A nanobody against an alphaproteobacterial EVE domain protein

The starting design is a 118-residue nanobody (VHH) that sits with all three CDR loops against an EVE domain-containing protein from Alphaproteobacteria, covering a helical face and the strands and loops beside it. The structures and effects described here are model-based predictions, and none has been tested experimentally.

Target sequence: MHLPTHLPSREGRGKPAPSLRNTSFAMAHWLYKSEPFKWSWDMQVKAGAKGTHWDGVRNHLAKQQLLAMKKGDRGFFYHSNEGKEIVGIVEVIKEAYPDPSDPSGKFFMVDIKAVKPLKTPVTLAAVKAEPRLQEMALIKFSRLSVQPVSDEEWDIVCGMGGV

Starting design: QVQLQESGGGLVQPGGSLRLSCAASGSISKFINMGWYRQVPGKERELVATININGRAAFADSARGRFTISRGNAKNTVYLQMNNLKPEDTAVYYCWSVGDDDGLKETWGQGTQVTVSS

Residues are numbered sequentially along each chain, not by an antibody scheme. On the helical face, binder Asn33, Tyr37, Thr50 and Asn52 make hydrogen bonds to target Gln64 or Gln65, while binder Ile32, Asn33 and Val98 cover target Leu61. CDR2 runs past target Pro148 and Val149 and reaches the region around target Trp30 and Asp73. CDR1 also touches target Glu135, and CDR3 lies against target Lys140 and Phe141. Each candidate is made from, and compared with, the best design so far, called the parent.

(1) Relative to the parent, Asn33Asp is predicted to make the nanobody a far poorer binder of the target. In CDR1, Asn33 rests on target Leu61 and hydrogen-bonds to target Gln64 and Gln65. With aspartate there, no reliable bound arrangement emerges. Aspartate has nearly the same shape as asparagine, but its side chain is charged and cannot donate a hydrogen bond, which probably suits it poorly to a site made of a leucine and neutral amides. The starting design remains the parent.

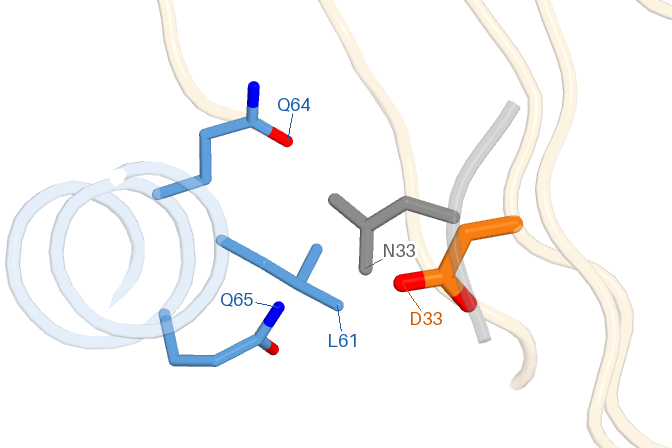
Asn33Asp laid onto the parent's pose, with the old side chain in gray, the new one in orange, and target Leu61, Gln64 and Gln65 in blue. Here and below, any dashes link polar atoms that lie close in one sampled model; a bond that most other predictions lack is treated as absent in the text.

(2) Computed for Ile53Leu: essentially unaltered binding to the target. Ile53, in CDR2, lies against the ring of target Pro148, and leucine does the same. The two side chains are equal in size and similarly nonpolar, so this contact appears indifferent to where the chain branches. The substitution is not carried forward.

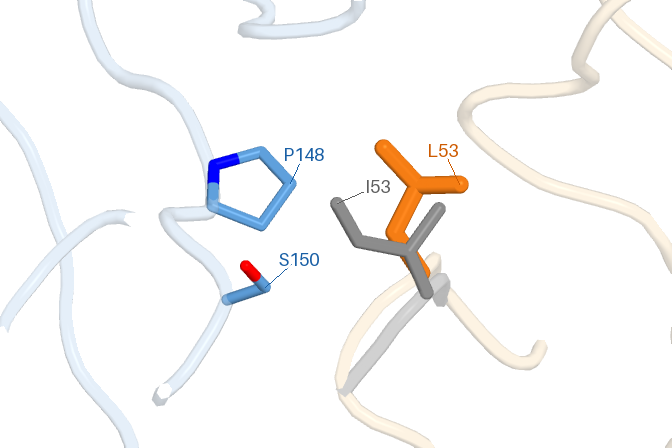
Ile53Leu beside target Pro148 and Ser150.

(3) Introduce Asn54Ser with Leu104Ile and the predicted result is a steep decline in binding. Asn54 in CDR2 hydrogen-bonds to the backbone of target His29 and Val149, whereas the shorter serine only grazes target Pro148, Val149 and Ser150. In CDR3, Leu104 rests on target Phe141, but isoleucine meets target Asn59 instead. New contacts from binder Arg56 and Ala58 to target Ala68 evidently do not compensate. The lost backbone bonds, the lost contact with the aromatic ring, or both could be responsible, and neither substitution is kept.

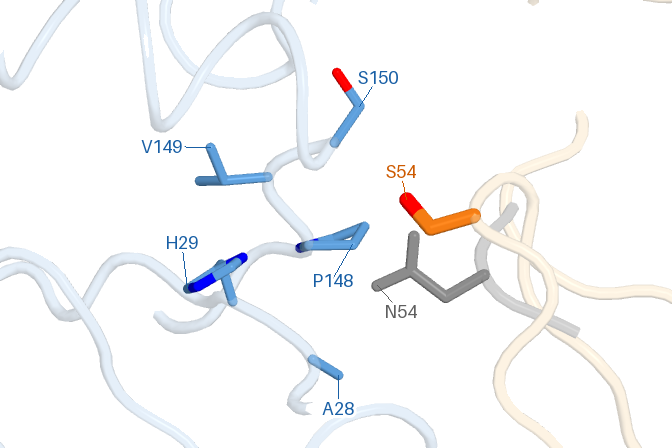
Asn54Ser with target Ala28, His29, Pro148, Val149 and Ser150.

(4) The Asn33Thr variant is expected to be less able to bind the target. Threonine keeps the hydrogen bond to target Gln65 but gives up asparagine's bond to Gln64 and its contact with Leu61. The nanobody also shifts, gaining contacts with target Ala68, Leu144 and Pro148. In exchange, binder Thr50 no longer packs against target Gln64, binder Asn54 loses its bond to target Val149, and binder Ala58 leaves target Leu67. A short, branched side chain seems unable to span this helical site as asparagine does, and Asn33 stays.

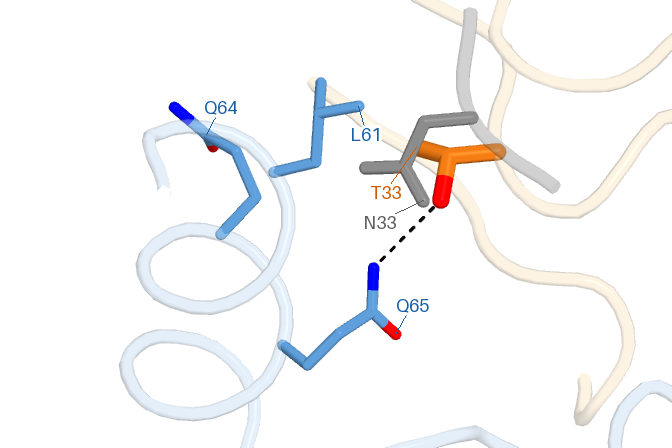
Asn33Thr with target Leu61, Gln64 and Gln65.

(5) Relative to the parent, Arg56Ile makes the nanobody a much poorer binder in the prediction. Arg56 in CDR2 hydrogen-bonds to the backbone of target Ala26 and Ala68, lies along target Ala28, Trp30 and Lys70, and forms a salt bridge with target Asp73. The isoleucine candidate cannot be placed on the target with confidence. It removes a positive charge from beside target Lys70, but any relief is probably outweighed by the loss of arginine's reach, hydrogen-bond donors and charge pairing. The parent is unchanged.

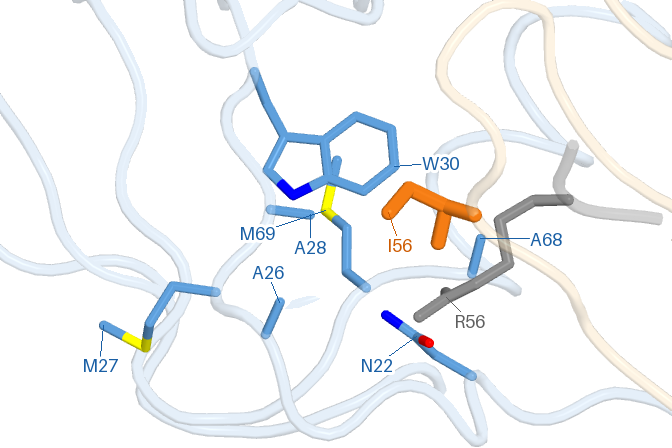
Arg56Ile among target residues including Ala26, Ala28, Trp30 and Ala68.

(6) Computed for Ala58Ser: weaker binding to the target. The methyl group of Ala58, in CDR2, sits against target Leu67, while serine makes only glancing contact with target Gln64 and Leu67. Farther away, binder Trp96 loses its contact with target Gln64, as does binder Leu104 with target Phe141. A hydroxyl is plausibly a poor match for this small nonpolar spot and may unsettle the seating of CDR3. Alanine is retained.

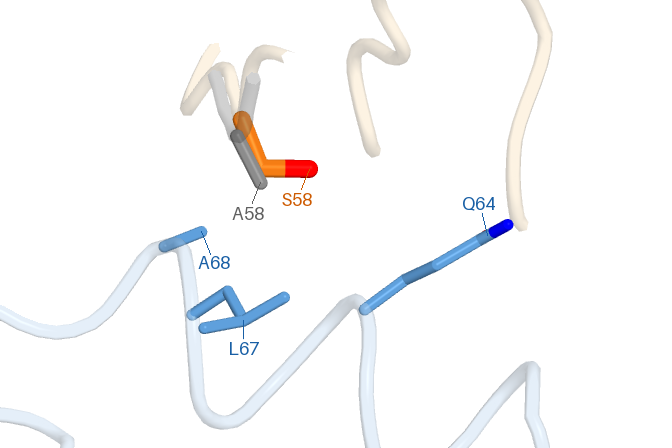
Ala58Ser next to target Gln64, Leu67 and Ala68.

(7) Introduce Ala57Pro and what follows is a decline in predicted binding. This CDR2 position is marginal to the interface: alanine brushes target Leu67 and Ala68, and proline brushes only Ala68. Binder Asp102 even gains a backbone hydrogen bond with target Arg143, so the contacts do not explain the decline. Proline restricts the backbone and removes its amide hydrogen, which might disturb the segment carrying binder Arg56. The substitution is set aside.

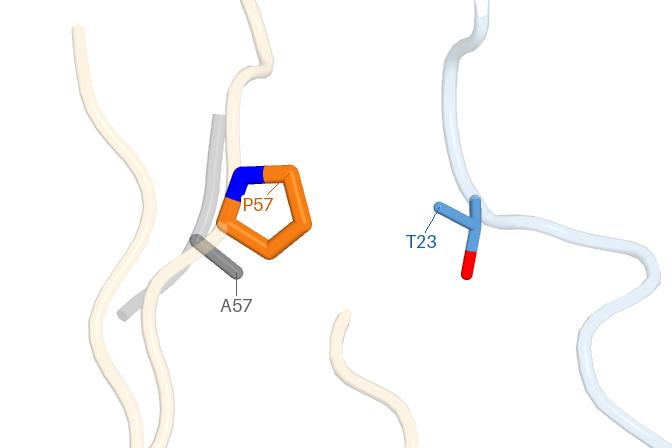
Ala57Pro shown with target Thr23.

(8) The variant combining Asn54Ser and Gly99Val is predicted to be far less able to bind the target. In the parent, Asn54 bonds to the backbone of target His29 and Val149, and Gly99 in CDR3 lies at the fringe of target Phe141. The candidate has no dependable pose from which to read new contacts. Its sharing Asn54Ser with candidate 3 casts suspicion on that change, but valine could also crowd or stiffen CDR3. Neither substitution is adopted.

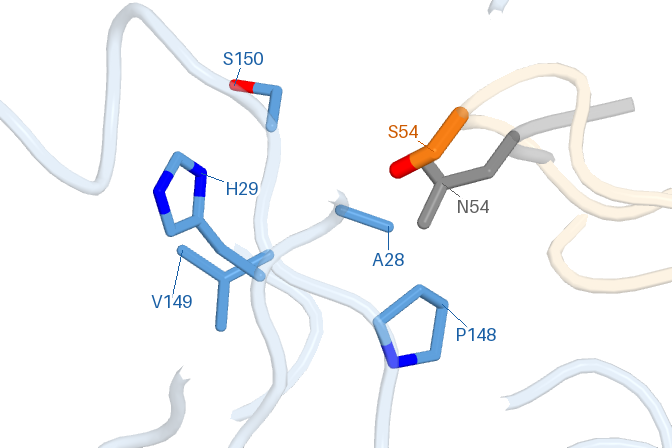
Asn54Ser near target Ala28, His29 and Pro148 to Ser150.

(9) Relative to the parent, Ile32Tyr together with Arg56Glu yields a far poorer predicted binder. Ile32 in CDR1 nestles among target Leu61, Phe141 and Pro148, and binder Arg56 pairs with target Asp73. The modelled complex is too uncertain to show what either replacement touches. Glutamate would bring a negative charge toward that aspartate, and tyrosine may be too bulky for the nonpolar site, but their effects cannot be separated. The starting design continues as the parent.

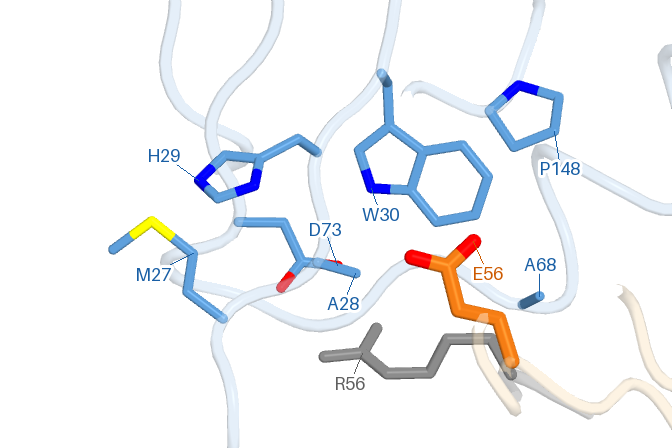
Arg56Glu laid onto the parent's pose, with target residues including Ala28, Trp30, Ala68 and Asp73.

(10) Computed for Ile53Phe: tighter binding to the target. Where isoleucine packs only against target Pro148, phenylalanine extends across Pro148, Val149 and Ser150. Elsewhere, binder Lys30 gains a salt bridge with target Glu153. Because leucine at position 53 makes little difference, the benefit probably comes from the reach and flat face of the ring more than from nonpolar character alone. Ile53Phe is carried forward, and this candidate becomes the parent.

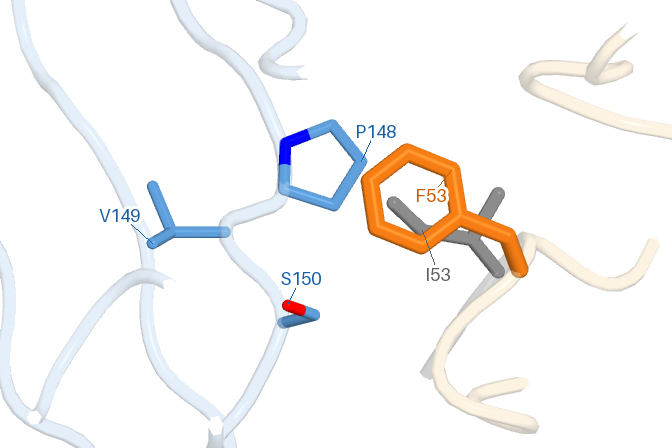
Ile53Phe with target Pro148, Val149 and Ser150.

(11) Introduce Asn54Arg and Ala57Pro into the new parent and modelled binding falls sharply. In this parent, Asn54 hydrogen-bonds to the backbone of target Val149, and binder Ala57 scarcely meets target Leu67 and Ala68. No trustworthy placement is found for the candidate. Proline is already unfavorable on its own in candidate 7, and arginine may add to the cost by being too long for the close backbone contact that asparagine makes. Both substitutions are dropped.

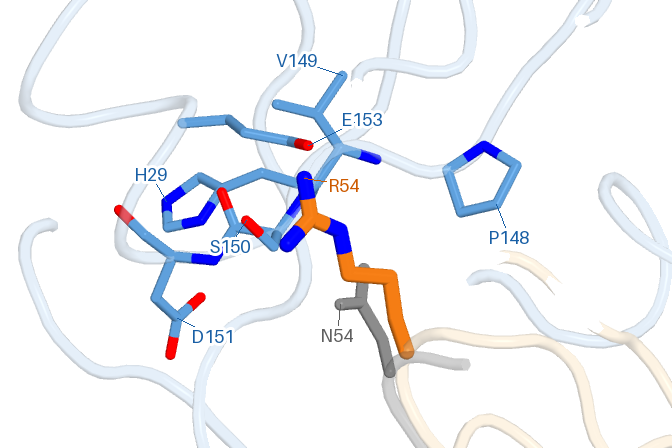
Asn54Arg laid onto the parent's pose, with target His29, Pro148 to Asp151, and Glu153.

(12) The variant carrying Asn33Leu and Thr50Asn is expected to be about as able to bind the target as the parent. Leu33 gives up the hydrogen bonds to target Gln64 and Gln65 but packs against target Leu61 and Gln64. In CDR2, Asn50 both touches and hydrogen-bonds to target Gln64, as threonine does. Binder Trp96 trades target Gln64 for Leu61, while binder Ile32 loses target Leu61 and binder Lys30 loses its packing against target Glu135. Nonpolar contact at position 33 may thus stand in for hydrogen bonding, at least alongside Asn50. With no clear gain, the parent is retained.

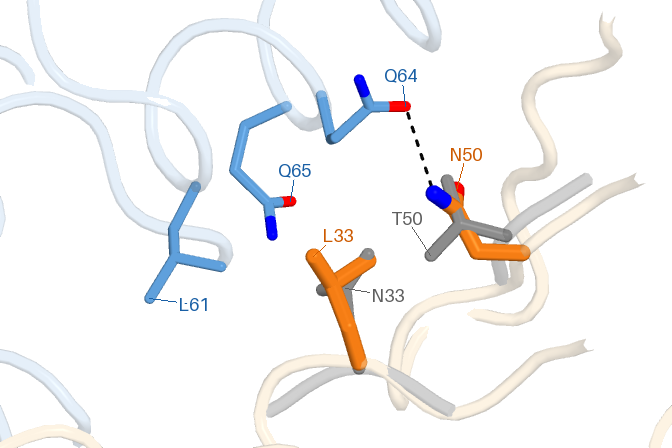
Asn33Leu and Thr50Asn with target Leu61, Gln64 and Gln65.

(13) Relative to the parent, Asn33Ser with Arg56Leu is computed to make a much poorer binder. The pair alters both the asparagine that bridges target Gln64 and Gln65 and the arginine that links the target backbone to target Asp73, and the candidate finds no well-defined position. Like isoleucine in candidate 5, leucine can supply neither side-chain hydrogen bonds nor a salt bridge. That may be enough to explain the result, although serine could contribute. Neither change is kept.

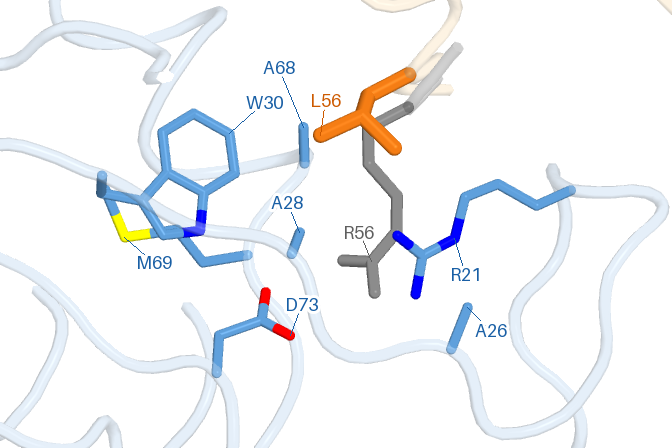
Arg56Leu among target residues including Ala26, Trp30, Ala68 and Asp73.

(14) Computed for Asn33Ser with Asn54Glu: much weaker binding to the target. Ser33 keeps only the hydrogen bond to target Gln65, losing Leu61 and Gln64 as threonine does in candidate 4. Glu54 lies against target Val149 and Ser150 without asparagine's backbone bond, perhaps because its side chain has no donor. Binder Thr50 also loses its hold on target Gln64, and binder Ile32 leaves target Leu61, which binder Trp96 now touches. Both patches appear compromised, in unknown proportion, and the parent stands.

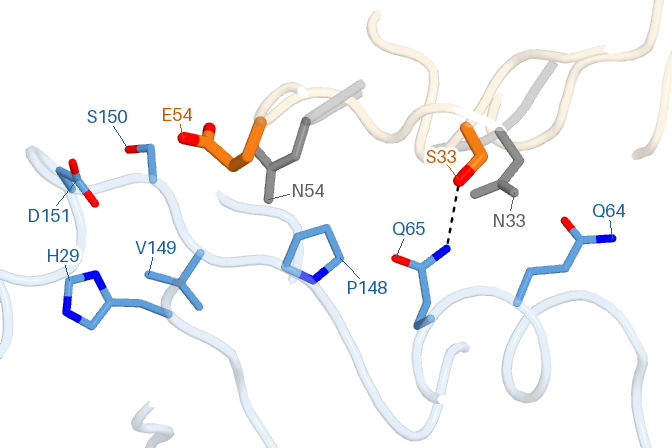
Asn33Ser and Asn54Glu with target residues including Gln64, Gln65, Val149 and Ser150.

(15) Introduce Lys30Arg with Asp101Arg and the prediction is an improvement in binding. In CDR1, Arg30 repeats the contacts of lysine, resting on target Glu135, bonding to its backbone and forming a salt bridge with target Glu153. In CDR3, Asp101 skims target Lys140 and Phe141, whereas Arg101 has no consistent partner on the target. Binder Asn52 loses a contact with target Pro148. These contacts do not account for the gain. Arginine's broader charged group at position 30, or a more positive binder overall, might suit the nearby target glutamates, but neither substitution can be credited alone. Both are carried forward.

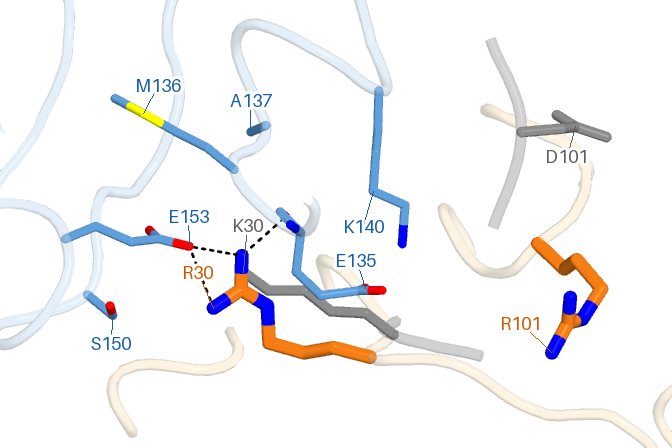
Lys30Arg and Asp101Arg with target residues including Glu135, Lys140 and Glu153.

The best design overall is candidate 15, which carries Lys30Arg, Ile53Phe and Asp101Arg. It is predicted to bind far better than the starting design, and its interface is modelled with confidence.

Final design: QVQLQESGGGLVQPGGSLRLSCAASGSISRFINMGWYRQVPGKERELVATINFNGRAAFADSARGRFTISRGNAKNTVYLQMNNLKPEDTAVYYCWSVGDRDGLKETWGQGTQVTVSS

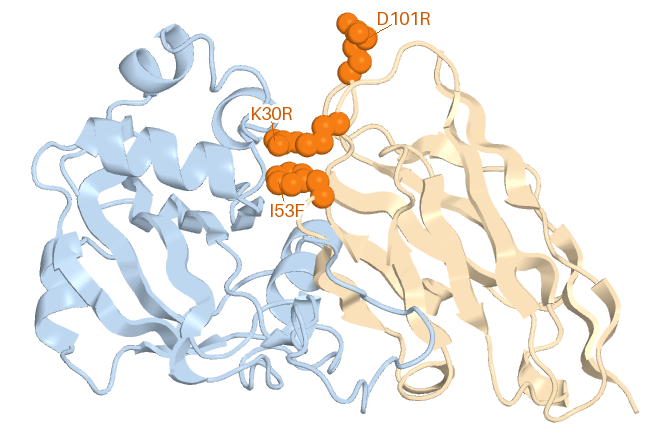
The whole final complex, with the target in pale blue, the binder in pale orange, and the side chains that differ from the start as orange spheres.

For this target, the predictions favor a binder anchored through CDR2. Position 56 calls for arginine, which reaches the backbone of target Ala26 and Ala68 and pairs with target Asp73. Position 53 does best with an aromatic ring spread over target Pro148 to Ser150, and position 58 with a small nonpolar side chain against target Leu67. At position 54, asparagine bonded to the backbone of target Val149 appears preferred, although its replacements all come with a second substitution.

On the helical face, the predictions favor a neutral side chain at binder position 33 that reaches both target Leu61 and Gln64, either asparagine or, alongside Asn50, leucine, with a hydrogen-bonding partner for target Gln64 at position 50. In the final design, nonpolar Ile32, Val98 and Leu104 cover target Leu61 and Phe141, and a positive side chain at position 30 meets target Glu135 and Glu153. The changes to avoid are aliphatic or acidic residues at 56, aspartate or a short hydroxyl side chain at 33, proline at 57, serine at 58 and, less certainly, serine, arginine or glutamate at 54.